Editing a nanobody against a Puccinia glutaredoxin domain-containing protein

The target was a glutaredoxin domain-containing protein from Puccinia: MLSIFRMMRSFTNCSLLKMSTNTNVPSINELNKIQSSIDSLISSNKVMIFSKSYCPYCERSKRFLSDKLDTIQNKEIKIKSLELDLEPNGTIIQNLLSKRLNKEKISVPQIFINSQHIGGCDDLLAKEQKGELDQLL

The starting nanobody, numbered sequentially along its chain, was: QVQLQESGGGLVQAGGSLRLSCAASGTTRPIDEAGWYRQAPGKEREFVATITSTGRTYYADSVKGRFTISRDNAKNTVYLQMNSLKPEDTAVYYCAVWFFGYTVKEYWGQGTQVTVSS

The predicted pose of the binder on its target:
Amino acid sequence: MLSIFRMMRSFTNCSLLKMSTNTNVPSINELNKIQSSIDSLISSNKVMIFSKSYCPYCERSKRFLSDKLDTIQNKEIKIKSLELDLEPNGTIIQNLLSKRLNKEKISVPQIFINSQHIGGCDDLLAKEQKGELDQLL
Amino acid sequence: QVQLQESGGGLVQAGGSLRLSCAASGTTRPIDEAGWYRQAPGKEREFVATITSTGRTYYADSVKGRFTISRDNAKNTVYLQMNSLKPEDTAVYYCAVWFFGYTVKEYWGQGTQVTVSS
């Protein structure tokens, strides 16, 4: 996990790391709008995964959750995922998630269920192993 | 003990082609997901391509249309066909494989040098 995340990491975030003496409103307003969309994705989706399309741990997480939902026969729950590598604002979203989670850097996946931060792939599988996942779904 | 052996690197002129191979030994278990990554001097390691157990592929934008990842499940081997090579493709190329079980197991090769000259 960490190796893939580090390989995709950028030391320079375009809008967030740019030092501005006179730049106004559009970057702050854009950040607020992006933050609101993150909040909405987390609150509006029973299962929300922030993902990258090429990430093996993201694939494992999606497959595991899909199989789990079939097993408990809950067809009303859909897995929502956002592929940060395909999103125009993907780097900004990842940085805002880092701040939300009070971490300098985060990996993918980042999984939310019932707006509760579960964590990554290993955290998801650990929840299942402890018998704690079914009650969240 | 799973071991990965990369091969196929070397020196090539711009516009040329190379095919990298990555053979997994020490297991008969099929690879669930595999990928190629590269690291140029002074830069962070970057994603190049991945392939899933069902054959679905993903590529970095910088290599789309020029590179093709493939796999031979009978040989537990992953390939990267690199065409239309550019000096910017010069890097050490690393193979990585993943096995999905109760935990995810991740293995990396030692790397193979690819050098593209003008």
């Amino acid at each position: 996990m960490l190796s893939i995340f580090r390989m995709m990491r950028s030391f320079t975030n375009c809008s967030l790391l740019k030092m501005s003496t006179n730049t106004n409103v559009p970057s702050i307003n854009e950040l607020n709008k992006i933050q609101s969309s993150i909040d909405s994705l987390i609150s509006s989706n029973k299962v929300m995964i922030f993902s990258k399309s090429y990430c093996p741990y993201c694939e494992r997480s999606k497959r595991f959750l899909s199989d789990k939902l079939d097993t408990i026969q809950n067809k009303e729950i859909k897995i929502k995922s956002l592929e940060l590598d395909l999103e125009p604002n993907g780097t900004i979203i990842q940085n805002l998630l880092s701040k939300r989670l009070n971490k300098e850097k985060i990996s993918v996946p980042q999984i939310f269920i019932n707006s509760q931060h579960i964590g990554g792939c290993d955290d998801l599988l650990a929840k299942e192993q402890k018998g704690e996942l079914d009650q969240l779904l | 003990q799973v071991q990965l052996q990369e091969s196929g690197g070397g020196l090539v002129q711009a516009g040329g082609s190379l095919r990298l191979s990555c053979a997994a030994s020490g297991t008969t278990r099929p690879i669930d997901e595999a990928g190629w990554y590269r690291q140029a001097p002074g830069k962070e390691r970057e994603f190049v391509a991945t392939i899933t157990s069902t054959g679905r592929t993903y590529y970095a934008d910088s290599v789309k249309g020029r590179f093709t990842i493939s796999r031979d499940n009978a040989k537990n081997t992953v390939y990267l066909q690199m065409n239309s090579l550019k000096p910017e493709d010069t890097a050490v190329y690393y193979c990585a494989v993943w096995f999905f079980g109760y935990t995810v197991k991740e293995y990396w090769g030692q790397g193979t040098q690819v050098t593209v000259s003008s």

Every structure and effect described here was predicted by computation, and none was measured.

Owing to Phe100→Leu + Gly101→Gln + Val104→Tyr, the modelled complex weakened in the first trial. In the starting CDR3, Phe100 lay against the target's Pro56 and Arg60, Gly101 made a backbone hydrogen bond to that arginine, and Val104 touched target Tyr57. The variant could not be placed reliably, so the starting design remained the template, the best design so far.

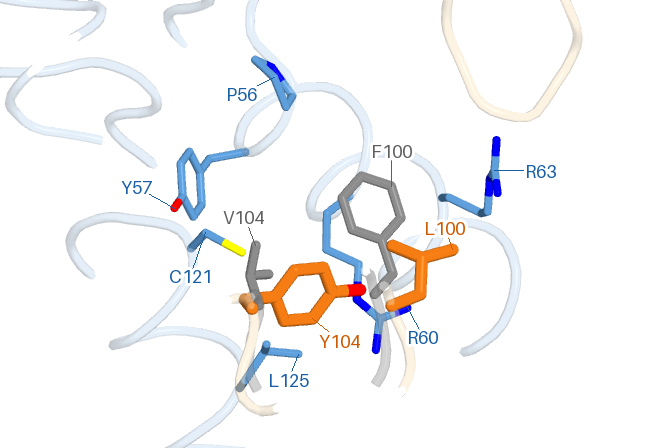
Val104→Tyr and Phe100→Leu are overlaid on the template pose near target Pro56, Tyr57 and Arg60, with old side chains gray, new ones orange and target residues blue. Throughout, dashed lines are the polar contacts of just the one model drawn; the text follows the consensus of the predictions, so the two can differ.

Next came Phe100→His + Glu106→Tyr, and predicted binding worsened. The edits put a more polar ring at 100 and removed the carboxylate that had hydrogen-bonded to target Tyr57. Either could have mattered, but there was no dependable pose to inspect.

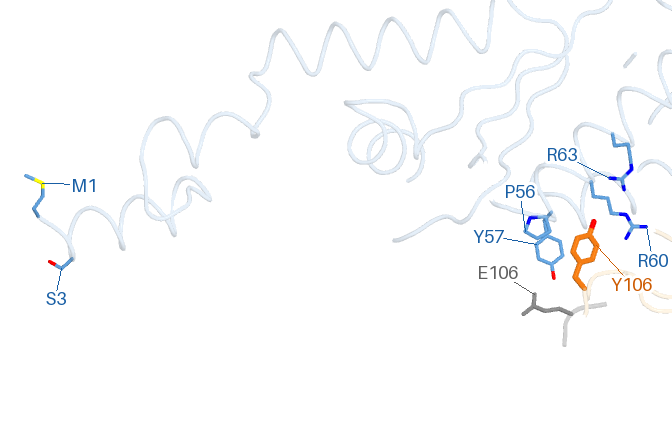
Glu106→Tyr is shown with target Pro56, Tyr57 and Arg60.

Computed binding after Arg56→Ile + Phe100→Ile + Glu106→Thr was weaker. Besides changing the same two CDR3 positions, this trial removed the CDR2 arginine that formed a salt bridge with target Glu59. The pose was again uncertain.

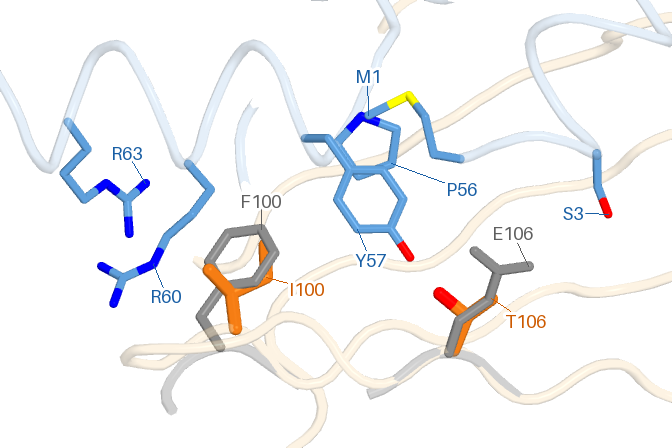
Phe100→Ile and Glu106→Thr are overlaid on the template pose near target Pro56, Tyr57 and Arg60.

Given Glu33→Phe + Gly101→Trp, the model expected improved binding, and this became the template. In CDR1, Glu33 had touched only target Pro56, whereas Phe33 also reached Tyr54, Cys55 and Glu59. Broader packing, or removing an acid near target Glu59, may have helped, although the edit was not tested alone. Trp101 kept the backbone bond to target Arg60. The binder also shifted, bringing its Phe100 against target Glu59 and its Arg29 near the like-charged target Arg63.

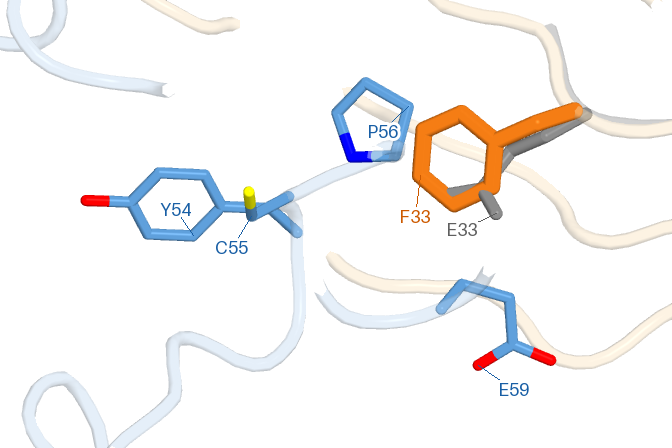
Glu33→Phe is shown in the new pose with target Tyr54, Cys55, Pro56 and Glu59.

The Asp32→Tyr + Phe100→Gln + Trp101→Tyr variant showed far poorer predicted binding. Asp32 in CDR1 had formed a salt bridge with target Arg63, while Phe100 rested against the target's Glu59, Arg60 and Arg63. Losing both a charge pair and a ring along that helix was a plausible cause, though no trustworthy pose emerged.

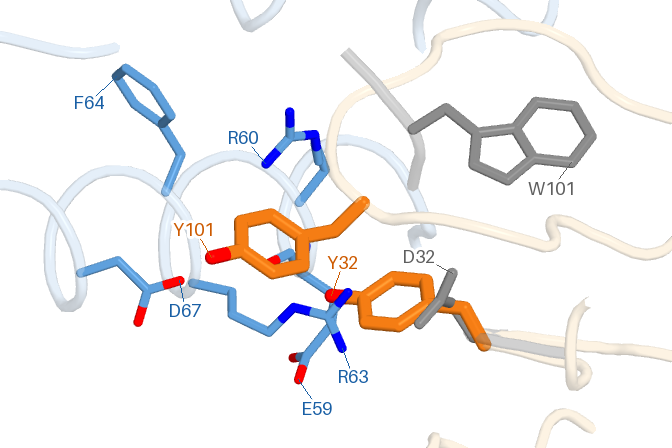
Trp101→Tyr and Asp32→Tyr are overlaid on the template pose near target Glu59, Arg60 and Arg63.

On a quick pass, Phe33→Met + Thr54→Asp + Trp101→Gly seemed to help predicted binding, and all three edits were carried forward. Flexible Met33 covered the same four target residues as the ring had, and a shift in pose separated binder Arg29 from target Arg63, perhaps easing repulsion. Gly101 kept the bond to target Arg60, which needed no side chain. Binder position 54, in CDR2, had no consistent contact before or after.

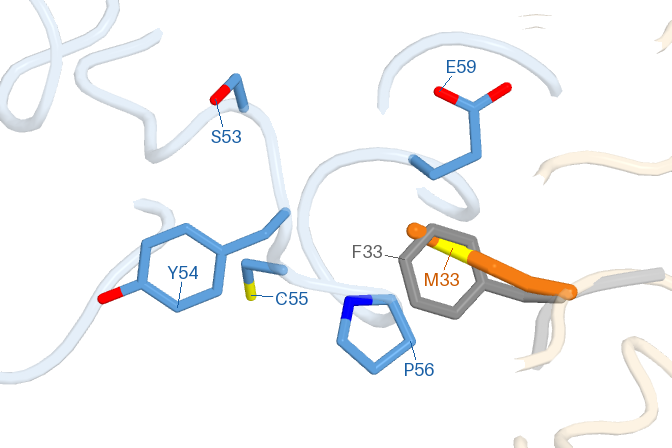
Phe33→Met is shown with target Tyr54, Cys55, Pro56 and Glu59.

Owing to Met33→Trp + Thr103→Ser + Val104→Thr, the modelled complex weakened sharply. Trp33 kept methionine's partners, and position 103 still made no lasting contact. Thr104 touched target Tyr57 but lost valine's contact with Arg60. As the binder moved, its Thr52 left target Glu59, although its Trp98 gained target Tyr57. Extra bulk at 33 or polarity at 104 may have spoiled the fit.

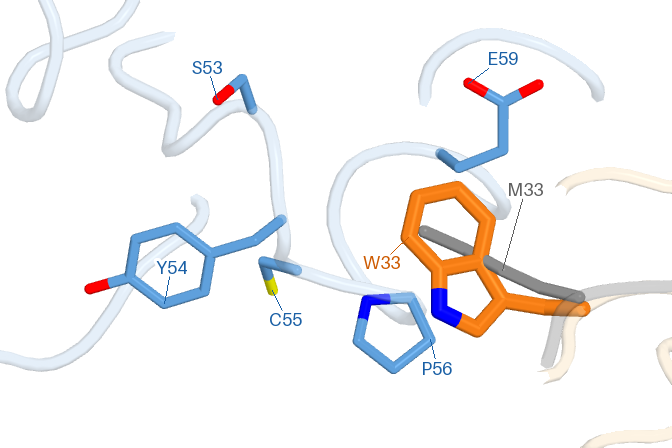
Met33→Trp is shown with target Tyr54, Cys55, Pro56 and Glu59.

For Thr50→Tyr + Trp98→Tyr, the predicted consequence was much worse binding, with no reliable pose. Thr50 in CDR2 had only grazed target Tyr54, and Trp98 in CDR3 had leaned on target Pro56. Tyrosine may have been too large for the first site and too small for the second.

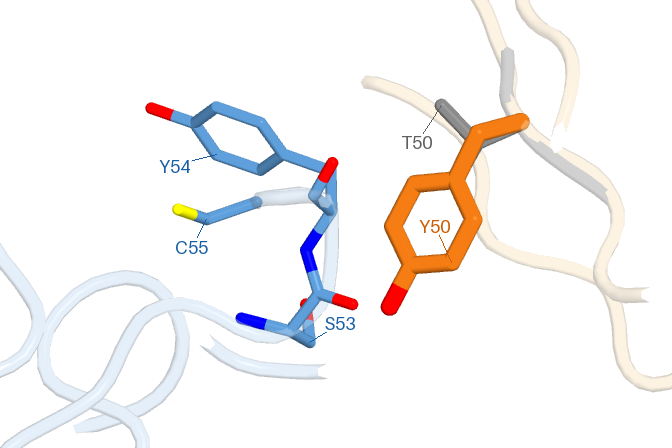
Thr50→Tyr is overlaid on the template pose near target Ser53, Tyr54 and Cys55.

Computed binding after Thr50→Ile + Thr52→Val was weaker. Ile50 gained packing against the target's Tyr54 and Pro56, but the pose moved and Met33 lost target Tyr54 and Cys55. Val52 only brushed target Glu59, where threonine had sat firmly. The new hydrophobic contact apparently came at its neighbours' expense.

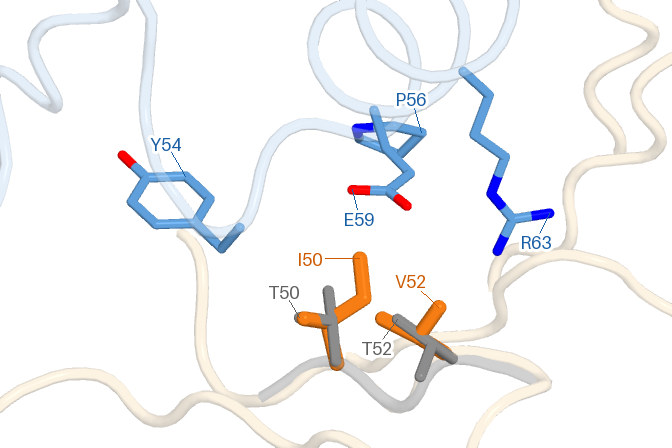
Thr50→Ile and Thr52→Val are shown in the new pose with target Tyr54, Pro56, Glu59 and Arg63.

Given Thr50→Asp + Phe100→Trp, the model expected greatly diminished binding. Phe100 had nestled among the target's Pro56, Glu59, Arg60 and Arg63, where a larger ring might not fit, and a charge beside target Tyr54 could be costly to bury. Without a settled pose, both explanations remained guesses.

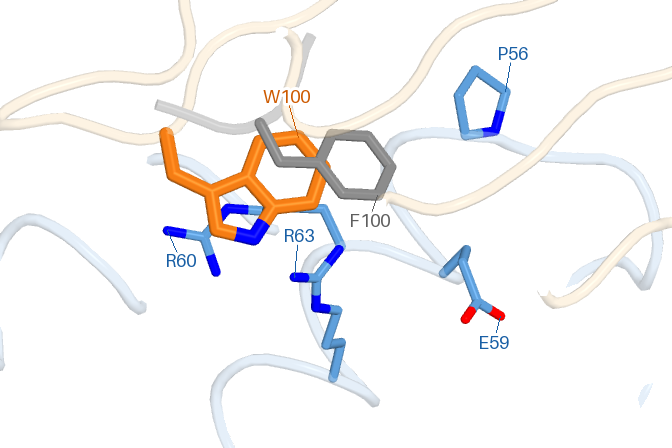
Phe100→Trp is shown with target Pro56, Glu59, Arg60 and Arg63.

The Asp32→Trp + Phe100→Ile + Val104→Tyr variant showed far poorer predicted binding and could not be positioned with confidence. It gave up the salt bridge to target Arg63, swapped a flat ring for a branched chain, and added bulk where valine had met target Tyr57 and Arg60. Any of these could have contributed.

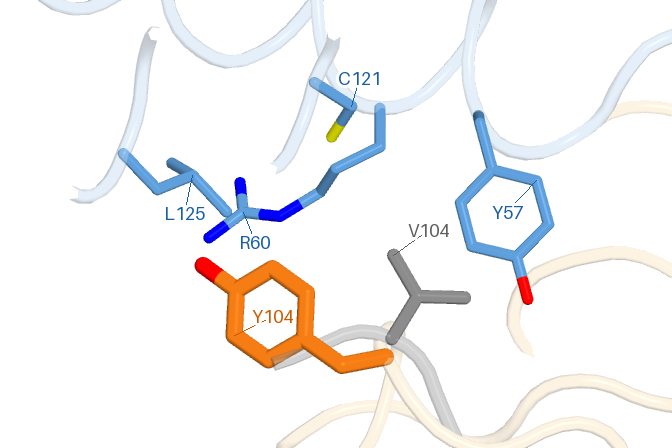
Val104→Tyr is overlaid on the template pose near target Tyr57, Arg60, Cys121 and Leu125.

A quick look at Met33→Gln + Tyr102→Arg suggested better modelled binding, and this became the template. Gln33 touched fewer residues than methionine, but kept target Pro56 and added a hydrogen bond to the backbone of target Tyr54. In CDR3, Arg102 lay against target Gln129 as tyrosine had, with the hydrogen bond now a backbone one. Binder Thr50 and Trp98 also settled onto target Tyr54 and Tyr57, respectively. A well-placed amide may have outweighed broader packing, though the two edits were never separated.

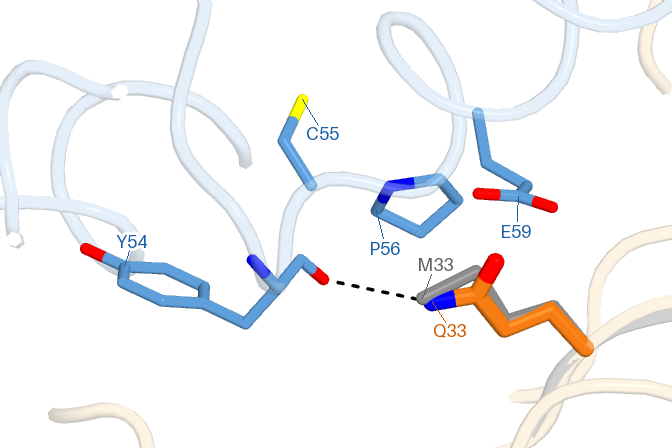
Met33→Gln is shown in the new pose with target Tyr54, Cys55, Pro56 and Glu59.

Owing to Arg56→Pro + Tyr58→Trp + Gly101→Phe, the predicted complex weakened. In CDR2, Trp58 kept tyrosine's contacts with target Ser53 and Tyr54 and added Leu86, while Phe101 retained the backbone bond. Proline erased the salt bridge to target Glu59, which may have cost more than was gained by removing a positive charge near target Arg63.

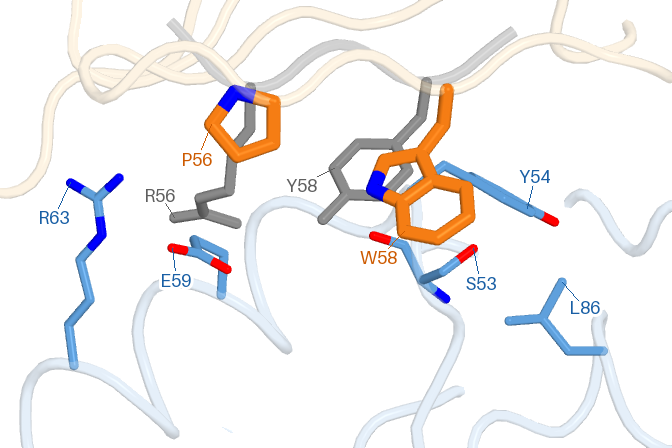
Tyr58→Trp and Arg56→Pro are shown with target Ser53, Tyr54, Glu59, Arg63 and Leu86.

With Tyr58→Phe + Phe100→Met, the computed result was worse binding. Phe58 still met target Ser53 and Tyr54. In a shifted pose, Met100 kept target Pro56 and Arg60 but lost Glu59. That suggested the ring covered this helix better, although the missing hydroxyl at 58 could also have mattered.

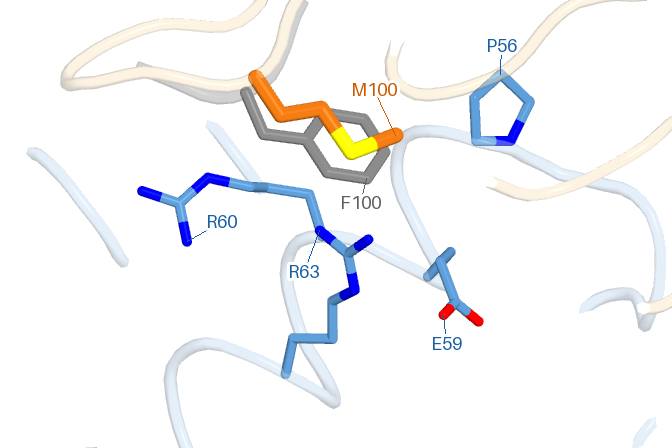
Phe100→Met is shown with target Pro56, Glu59, Arg60 and Arg63.

Predicted binding after Tyr58→Gly + Glu106→Ile was much weaker. Glycine left nothing to rest against target Ser53 and Tyr54, and Ile106 merely skimmed target Tyr57, where glutamate had made a hydrogen bond. The binder shifted, probably because two loops lost support at once.

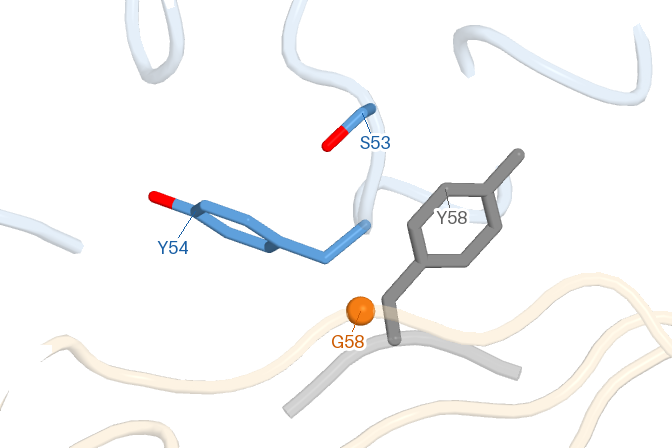
Tyr58→Gly is shown with target Ser53 and Tyr54.

The best design came from the twelfth trial and was predicted to bind far better than the start, with a confidently modelled interface. It carried Glu33→Gln + Thr54→Asp + Tyr102→Arg: QVQLQESGGGLVQAGGSLRLSCAASGTTRPIDQAGWYRQAPGKEREFVATITSDGRTYYADSVKGRFTISRDNAKNTVYLQMNSLKPEDTAVYYCAVWFFGRTVKEYWGQGTQVTVSS

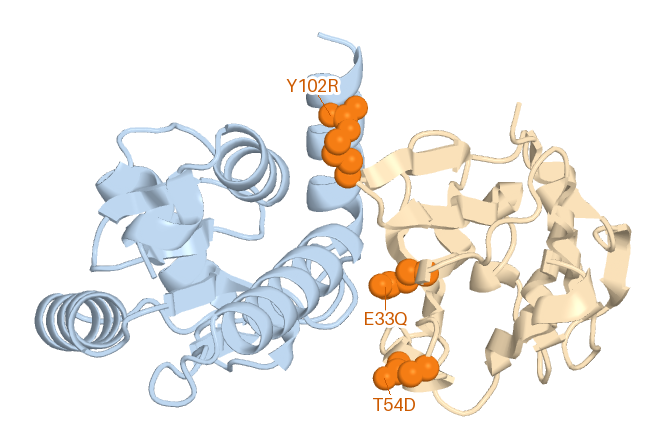
The final complex is shown with the target pale blue, the binder pale orange and the side chains that differ from the start as orange spheres.

Overall, the predictions favored a binder that covered the target from Ser53 to Arg63 with aromatic rings and well-placed polar groups. On the binder, that meant Tyr58 against target Ser53 and Tyr54, Trp98 against Pro56 and Tyr57, and Phe100 against Pro56, Glu59 and Arg60, with compact Val104 alongside. The favored polar partners were binder Gln33 for the target's Tyr54 backbone, Arg56 for target Glu59, Glu106 for target Tyr57, and backbone bonds from Gly101 and Arg102 to target Arg60 and Gln129.

The predictions disfavored every variant that replaced binder Phe100, whether with a larger, aliphatic or polar residue. The same held for losing the charge at Asp32, Arg56 or Glu106, and for replacing Thr50, Tyr58 or Val104. Because edits always came in groups, these preferences were inferred from patterns across trials.